# Side-chain changes in a nanobody designed against the transposase RayT

The surface covered by this binder was mostly helical, running from a short acidic loop along one helix and across to a second. It mixed hydrophobic side chains with polar and charged ones. It belongs to the REP element-mobilizing transposase RayT from Algoriphagus, and the binder was a nanobody (VHH) of 125 residues.

Target sequence: MPQSLAKVYLHIVFSTKNRISIIQDEVRPLAQAYFVQVGANLGSFTEEIFMMPDHIHWLCTLPRTITIADLVKNVKISSSIKYKELIHRDFEWQKGYGAFSVSQSKLETVKSISKTSWRIIKN

Starting nanobody sequence: QVQLVESGGGSVQAGGSLRLSCAASGRTSSIDFVAWFRQAPGKERENVAVILSKSGQPYYAESVKGRFTISRDNAKNTVYLQMNSLKPEDTAVYYCAAIVNLDGSPYFRNFIMYWGQGTQVTVSS

The two are predicted to dock like this:
Amino acid sequence: MPQSLAKVYLHIVFSTKNRISIIQDEVRPLAQAYFVQVGANLGSFTEEIFMMPDHIHWLCTLPRTITIADLVKNVKISSSIKYKELIHRDFEWQKGYGAFSVSQSKLETVKSISKTSWRIIKN
Amino acid sequence: QVQLVESGGGSVQAGGSLRLSCAASGRTSSIDFVAWFRQAPGKERENVAVILSKSGQPYYAESVKGRFTISRDNAKNTVYLQMNSLKPEDTAVYYCAAIVNLDGSPYFRNFIMYWGQGTQVTVSS
Repeated sequence: MPQSLAKVYLHIVFSTKNRISIIQDEVRPLAQAYFVQVGANLGSFTEEIFMMPDHIHWLCTLPRTITIADLVKNVKISSSIKYKELIHRDFEWQKGYGAFSVSQSKLETVKSISKTSWRIIKN
Repeated sequence: QVQLVESGGGSVQAGGSLRLSCAASGRTSSIDFVAWFRQAPGKERENVAVILSKSGQPYYAESVKGRFTISRDNAKNTVYLQMNSLKPEDTAVYYCAAIVNLDGSPYFRNFIMYWGQGTQVTVSS
């Protein structure tokens, strides 16, 4: 158990290259499971994930040992490699991302909105 | 290295329920995910649910969300798919699959999918 407590929740958003609608329903649950597992292996625990056809919303914790930039870079690299196999050979993520802090008191509200629709909370 | 056997398929009237089982044997401790897929005649195989072995967290296809529940019994090495409010559109062969990360890499660079034989589900109107 760590001797320190740090709980930082992030809402991370990024899109497929050129916002191409390439993430198909037929593989979405497994694609989300892979993404969540990669995050967990990096020390980021997922509160919610929603993959839309052309982008992803990821509500997660920031590990204490890496930067936001490193977290996003690593999940993009790993998921891009896997999604070329799982989704489409031309799969790529767009460069860039949004990362927004989420207070613990707002966490359930964000989760609730996400659960009622595949449509994402527009940021 | 992993064998999967599905059971629990059958025929049911629309609005009814069925519970599918996926019993795993072999190197079951190496399984990272268990997923249910289905394939209707003339359609592509689609992933309907997945459960992460470590956390137990599930993800569902939108078409089954709220009606299907994936769960596990670790003592029996068995994953279940509880299917409620069944519709004729749910008619398909249902397959379970186990996903194993072979090299332990945090990036899943090497994985394999083991498949069961499938079980037929038929929902009549």

Residues are numbered sequentially along each chain, without an antibody numbering scheme. All structures and binding effects described here were computed, and none was measured.

In the starting model, the nanobody's framework residues E46 and N47 met the target around E26. From the binder's CDR1 and CDR2, F33, V50, L52 and Y59 lay along the target helix bearing P29 to Q37, while CDR3 reached target Y34, N41, N74, S78 and K82. Each trial mutated the baseline, meaning the best design so far, and its mutations were carried forward only if they improved on it.

## Trial 1: F108P

Predicted affinity for the F108P variant went down. In CDR3, the phenylalanine had rested against target Y34 and Q37. Proline kept Y34 and exchanged Q37 for S78, I81 and K82. Binder D32 and E62 picked up contacts with target Q37 and D25, but binder I99 left target L30, Y107 stopped packing against target N74, and the backbone of P106 lost its hydrogen bond to target N41. Proline restricts the backbone, and the resulting adjustment apparently cost more than it returned.

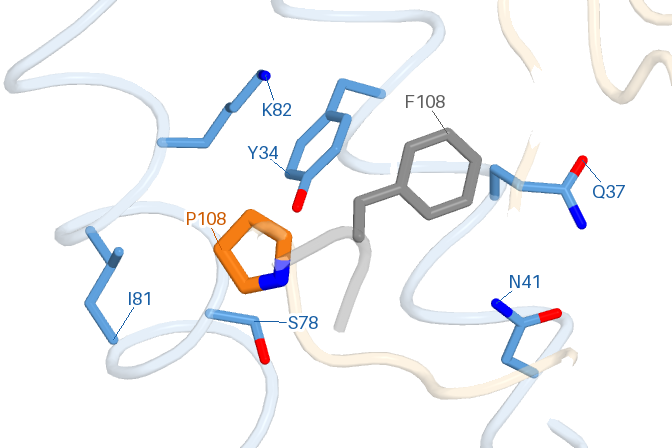
Close-up of F108P near target Y34, Q37, S78, I81 and K82, with the old side chain in gray, the new one in orange and target residues in blue. These views use one predicted model apiece and draw its polar contacts as dashes; the discussion ignores those that don't recur across predictions.

## Trial 2: Y59V

With Y59V, the nanobody was predicted to bind the target far more loosely. This CDR2 tyrosine had spanned target P29, Q32, A33, V36 and I49, and the variant could not be placed reliably on the target. Valine is hydrophobic but short, and probably could not cover a patch that suited a broad ring.

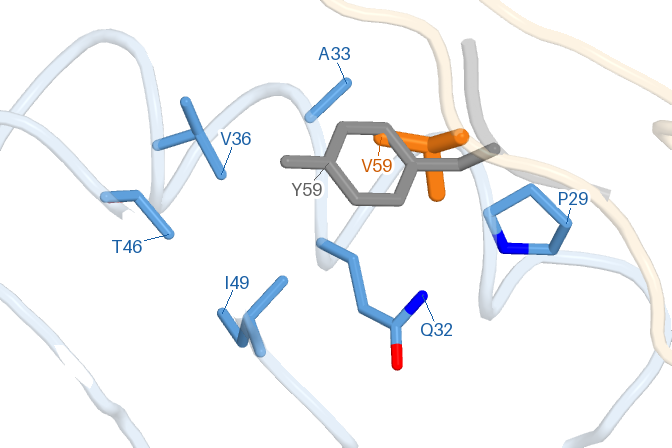
Close-up of Y59V with target P29, Q32, A33, V36 and I49.

## Trial 3: Y107K

Versus the baseline, Y107K bound far worse in the prediction. The CDR3 tyrosine had hydrogen-bonded to target N74 and lain against N74 and S78. With lysine, no dependable binding mode emerged. A flexible, charged chain may have been a poor substitute for a ring beside these neutral polar residues.

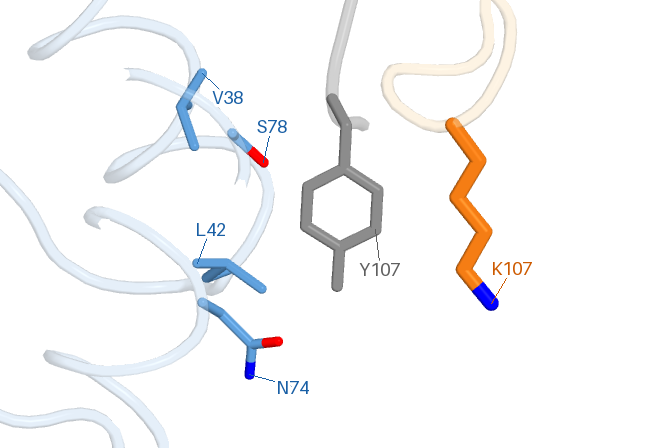
Close-up of Y107K, superposed on the earlier pose, with target V38, L42, N74 and S78.

## Trial 4: I99V

I99V seemed to hurt predicted binding. The CDR3 isoleucine had packed against target L30, which valine, one carbon shorter, only grazed. Binder Y107 gained a contact with target L42, but this apparently did not make up for the thinner hydrophobic packing.

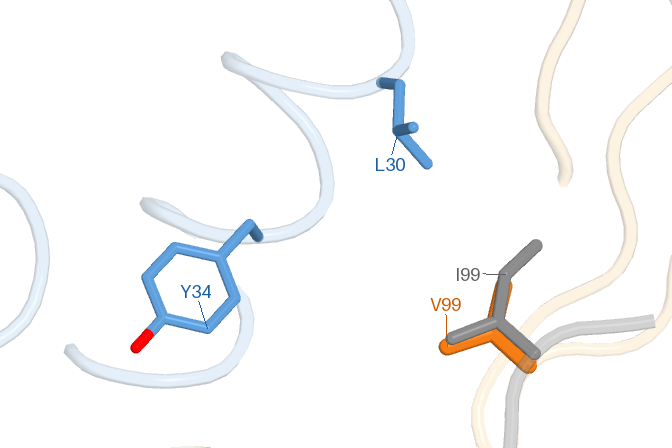
Close-up of I99V with target L30 and Y34.

## Trial 5: Y59D + Y107F + F111L

Predicted affinity for Y59D + Y107F + F111L fell sharply, and the docking became uncertain. Aspartate put a charge where binder Y59 had covered a largely nonpolar patch. Phenylalanine lacked the hydroxyl that Y107 could offer target N74, and leucine replaced a CDR3 ring that had touched target Y34 and K82. The cost could not be divided among the three.

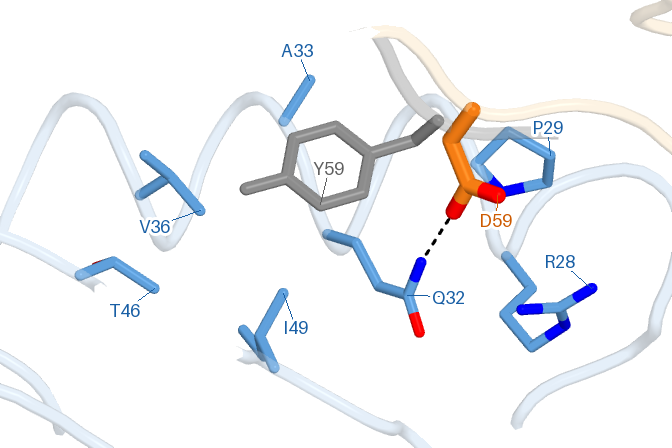
Close-up of Y59D with target R28, P29, Q32, A33, V36 and I49.

## Trial 6: L52Q + Y59S + Y107R

The L52Q + Y59S + Y107R variant was expected to hold the target much more loosely, and it found no convincing position. In CDR2, polar side chains replaced both the leucine on target A33 and V36 and the tyrosine beside it. Arginine replaced the ring near target N74. Lost nonpolar coverage was a plausible cause, although no mutation was isolated.

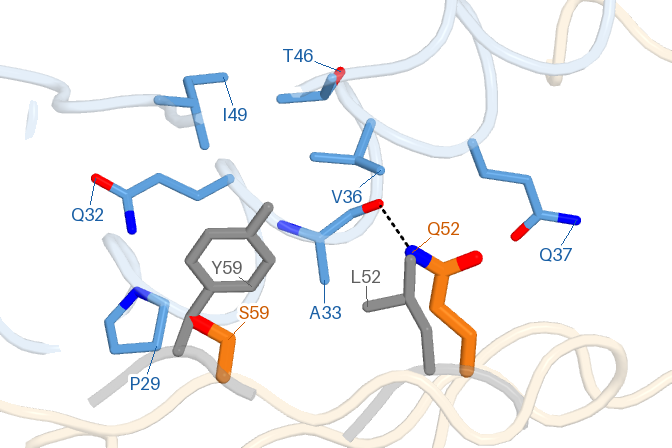
Close-up of Y59S and L52Q with target P29, Q32, A33, V36, Q37 and I49.

## Trial 7: F111E

Against the baseline, F111E was predicted to bind better. Phenylalanine had simply packed against target Y34 and K82. Glutamate still lay against Y34, but also hydrogen-bonded to it and formed a salt bridge with K82. A carboxylate complements both a tyrosine hydroxyl and a lysine amine, which probably explained the gain.

Nearby, binder Y107 gave up packing on target N74 and gained I77 and I81. Binder I99 moved from target L30 to Y34, and P106 lost its backbone hydrogen bond to target N41. The F111E design became the baseline.

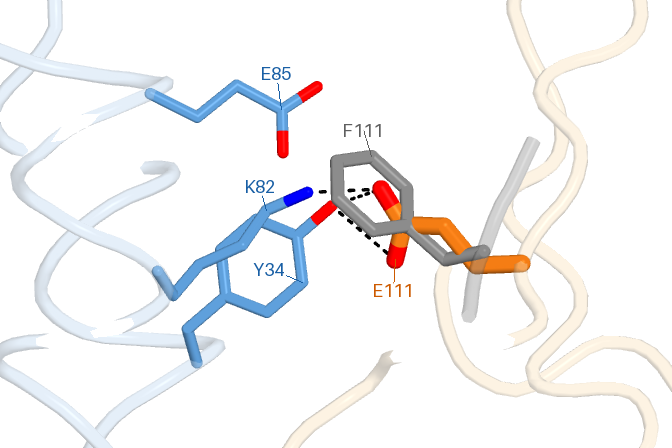
Close-up of F111E with target Y34, K82 and E85.

## Trial 8: Y59G + I99L + E111I

Y59G + I99L + E111I appeared to do great harm to predicted binding, leaving no trustworthy pose. Glycine removed the side chain that had covered target P29 through I49, and leucine reshaped the one beside target Y34. Isoleucine could supply neither the glutamate's hydrogen bond nor its salt bridge. Any of these could have contributed.

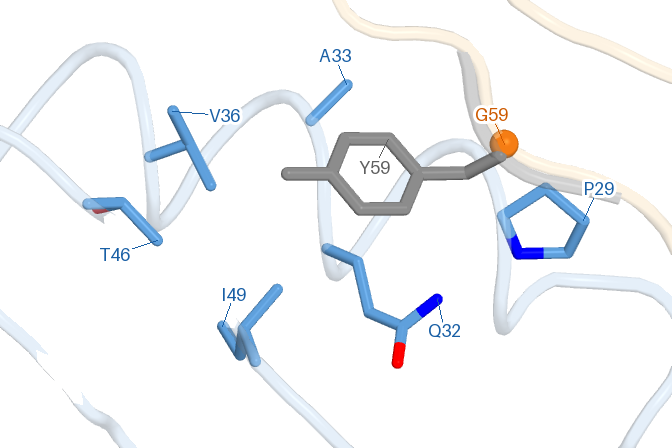
Close-up of Y59G, laid onto the earlier pose, with target P29, Q32, A33, V36 and I49.

## Trial 9: I99L

Computed affinity for I99L alone dropped steeply. Leucine touched target Y34 just as isoleucine had, so its own contact did not explain the result. Around it, binder F33 lost target Q37, and Y107 traded target I77 and S78 for L42. Binder D32 and P106 settled against target Q37 and N41. Together with the valine result, this suggested that isoleucine's particular size and branching helped to position its neighbors.

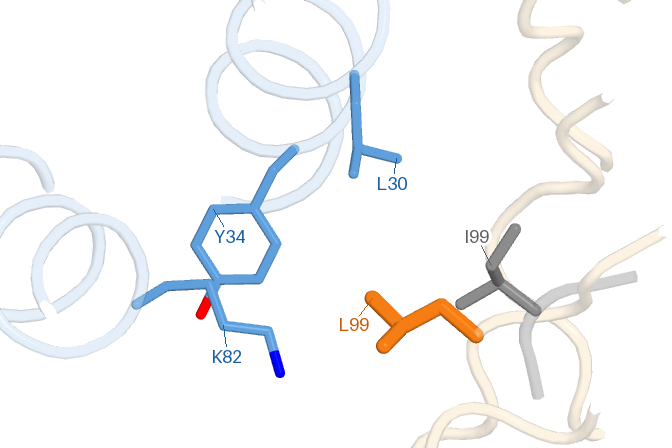
Close-up of I99L with target L30, Y34 and K82.

## Trial 10: L52F + P106G + E111M

With L52F + P106G + E111M, modelled binding was far looser and the complex was poorly defined. Phenylalanine added bulk over target A33 and V36. Glycine freed the CDR3 backbone where proline had only brushed target V38, N41 and S78, and methionine removed the charge facing target K82. Crowding, flexibility and lost polar bonds were all possible causes.

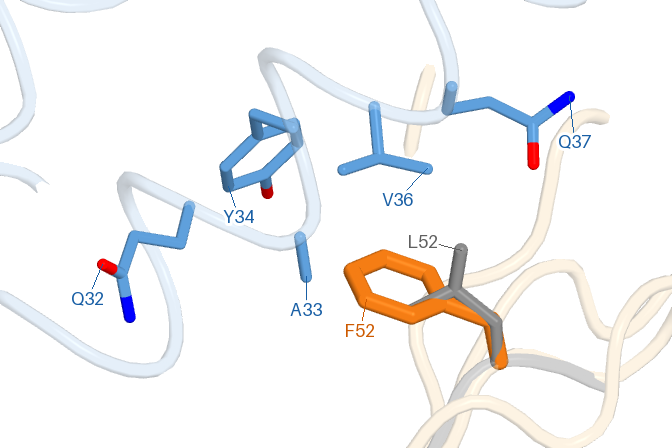
Close-up of L52F, overlaid on the earlier pose, with target A33, Y34, V36 and Q37.

## Trial 11: D32N

Relative to the baseline, D32N was computed to bind worse. The CDR1 aspartate had made no stable contact with the target, and asparagine came only marginally into contact with target Q37. The mutation removed a negative charge with little change in shape, but the contacts did not account for the decline.

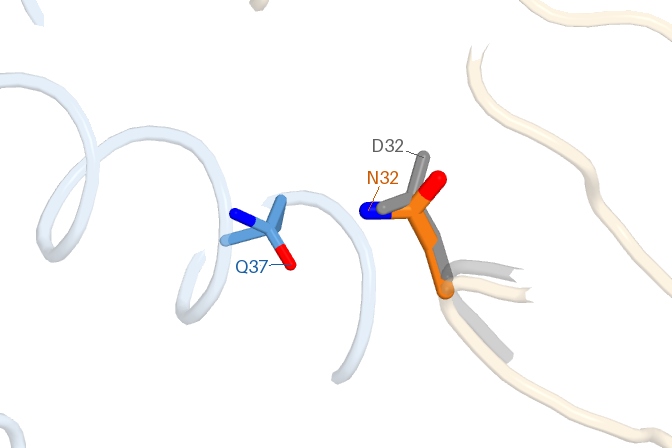
Close-up of D32N with target Q37.

## Trial 12: F108P

F108P, now made alongside E111, seemed to hurt predicted binding severely. The phenylalanine's contacts with target Y34 and Q37 gave way to a proline contact with K82 alone, and binder Y107 lost target I81. Here proline gained neither S78 nor I81, which may be why the penalty was larger than in the first trial.

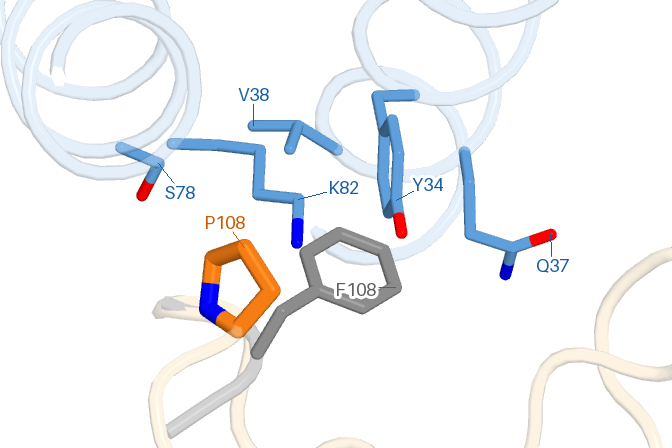
Close-up of F108P with target Y34, Q37, S78 and K82.

## Trial 13: F33N + E111V + M113I

Predicted affinity for F33N + E111V + M113I went far down, with no settled orientation on the target. Asparagine replaced a CDR1 ring that had covered target A33, Y34 and Q37, while valine could not reproduce the polar bonds to target Y34 and K82. Binder M113 had barely reached target L30. The first two mutations seemed the likelier causes, but their effects were not separated.

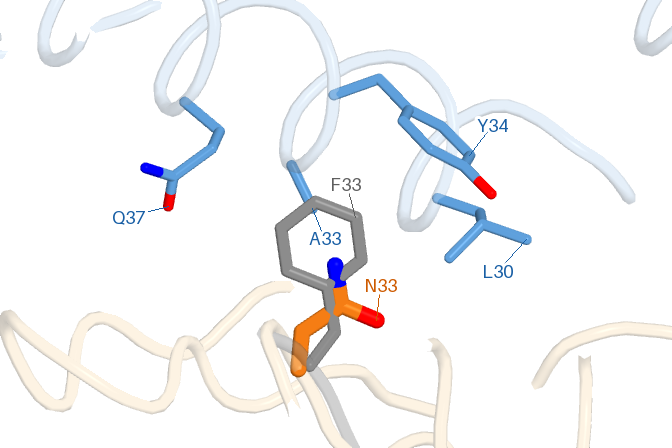
Close-up of F33N, placed on the earlier pose, with target L30, A33, Y34 and Q37.

## Trial 14: F33I + P106N + F108P

The F33I + P106N + F108P variant was predicted to bind the target more tightly, and its pose shifted. Isoleucine kept the phenylalanine's contacts with target A33 and Y34 but released Q37. Asparagine packed against target N41, which proline had only skimmed. The new proline at 108 left target Y34 and Q37 for S78 and I81, while binder Y107 withdrew from target I77, S78 and I81.

F108P had been unfavorable both times it was made alone, so the gain depended on at least one of its companions. Perhaps exchanging a proline at 106 for one at 108 reshaped CDR3, and the smaller residue at 33 allowed the new fit. All three mutations were carried into the baseline.

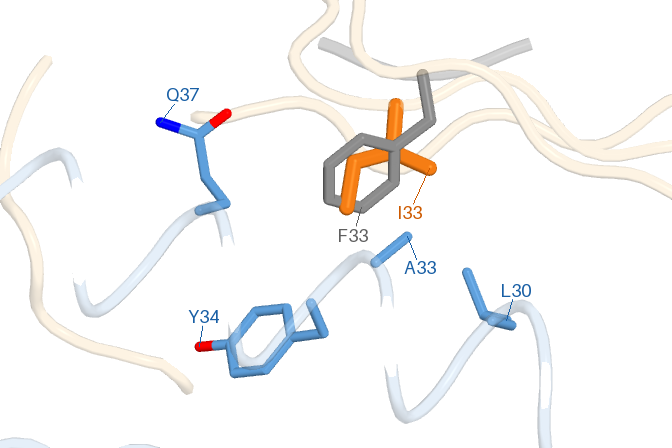
Close-up of F33I with target L30, A33, Y34 and Q37.

## Trial 15: L52H

Compared with the baseline, L52H was predicted to bind far worse. Histidine retained the leucine's contacts with target A33 and V36, reached Q37 and hydrogen-bonded to the backbone of A33. Binder Y59, however, lost target I49. The added contacts may have been outweighed by seating a polar ring on a nonpolar spot and disturbing the adjacent tyrosine.

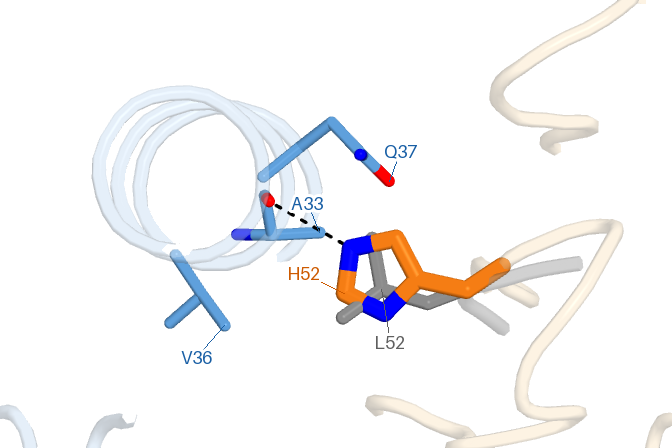
Close-up of L52H with target A33, V36 and Q37.

## Trial 16: I33K + L52I + Y59T

I33K + L52I + Y59T looked highly damaging to predicted binding, and the nanobody's placement became unreliable. Lysine brought a charge to target A33 and Y34, isoleucine altered the branching over A33 and V36, and threonine replaced the ring that had reached from target P29 to I49. All three changes fell along the same target helix, and none could be blamed individually.

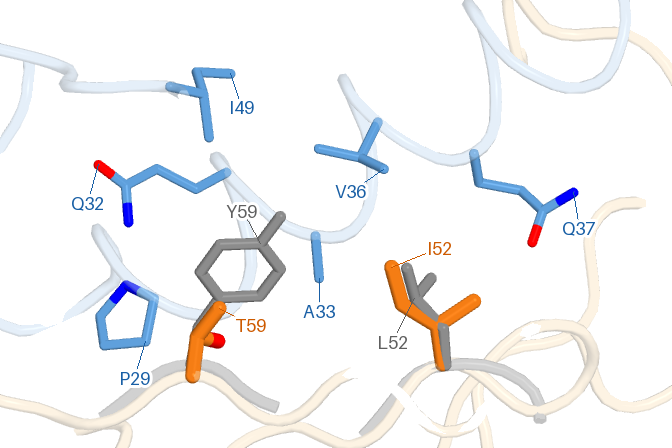
Close-up of Y59T and L52I, superposed on the earlier pose, with target P29, A33, V36, Q37 and I49.

## Trial 17: D32N + I33Y + Y59L

Expected affinity for D32N + I33Y + Y59L declined greatly, again without a credible pose. Asparagine replaced an aspartate at the fringe of target Q37, and tyrosine added bulk against target A33 and Y34. Leucine kept position 59 hydrophobic but lacked the ring. The result was consistent with a need for tyrosine there, although the other mutations clouded that reading.

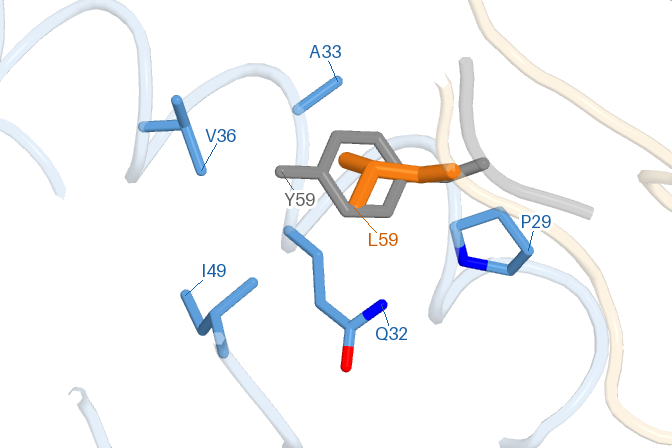
Close-up of Y59L with target P29, Q32, A33, V36 and I49.

## Trial 18: I33F + N106S + Y107N

With I33F + N106S + Y107N, the nanobody was predicted to bind much more loosely. The restored phenylalanine added target L30 and Q37 to the isoleucine's A33 and Y34, but framework residue F37 of the binder lost target L30. Serine touched target N41 as asparagine had, and neither residue at 107 held a lasting contact. The contacts explained little here, though a change in CDR3 shape or a poorer fit around target L30 was possible.

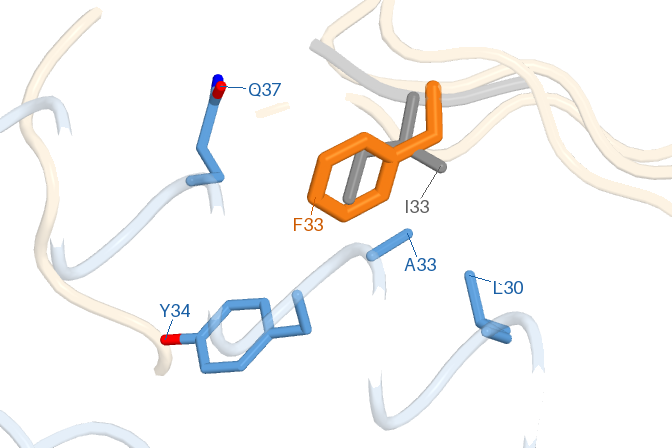
Close-up of I33F with target L30, A33, Y34 and Q37.

## The final design and the preferences of the RayT surface

The best design was that of trial 14, which differed from the start by F33I + P106N + F108P + F111E. It was predicted to bind far better than the starting nanobody, and its interface was modelled with confidence.

Final nanobody sequence: QVQLVESGGGSVQAGGSLRLSCAASGRTSSIDIVAWFRQAPGKERENVAVILSKSGQPYYAESVKGRFTISRDNAKNTVYLQMNSLKPEDTAVYYCAAIVNLDGSNYPRNEIMYWGQGTQVTVSS

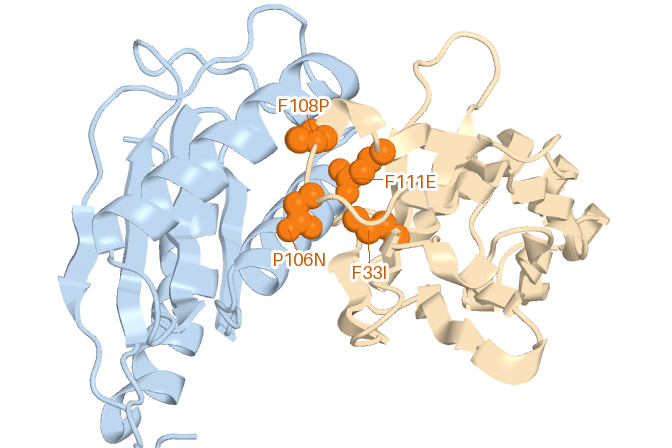
The whole final complex, with the target in pale blue, the binder in pale orange and the side chains that differ from the start as orange spheres.

The predictions favored nonpolar coverage of target P29, L30, A33 and V36, supplied by binder I33, F37, V50, L52 and Y59. Tyrosine at 59 also reached target I49, and every variant that replaced it lost a reliable pose, although only valine was tried alone. Binder N47 hydrogen-bonded to the backbone of target E26 and L30, with E46 packed against E26. These two positions were never varied, and neither was binder E44, whose charge lay close to the like charge of target E26.

In CDR3, the predictions favored glutamate at 111, which kept its hydrogen bond to target Y34 in the final model, although the earlier salt bridge to K82 was no longer evident. Asparagine at 106 against target N41 and proline at 108 against target S78 and I81 were favored as a set with I33. Isoleucine at 99, aspartate at 32 and tyrosine at 107 were best retained despite having little direct contact in the final model.

The changes to avoid, on these predictions, were a smaller side chain at 59, histidine at 52, lysine at 107, valine or leucine at 99, asparagine at 32, and proline at 108 introduced on its own.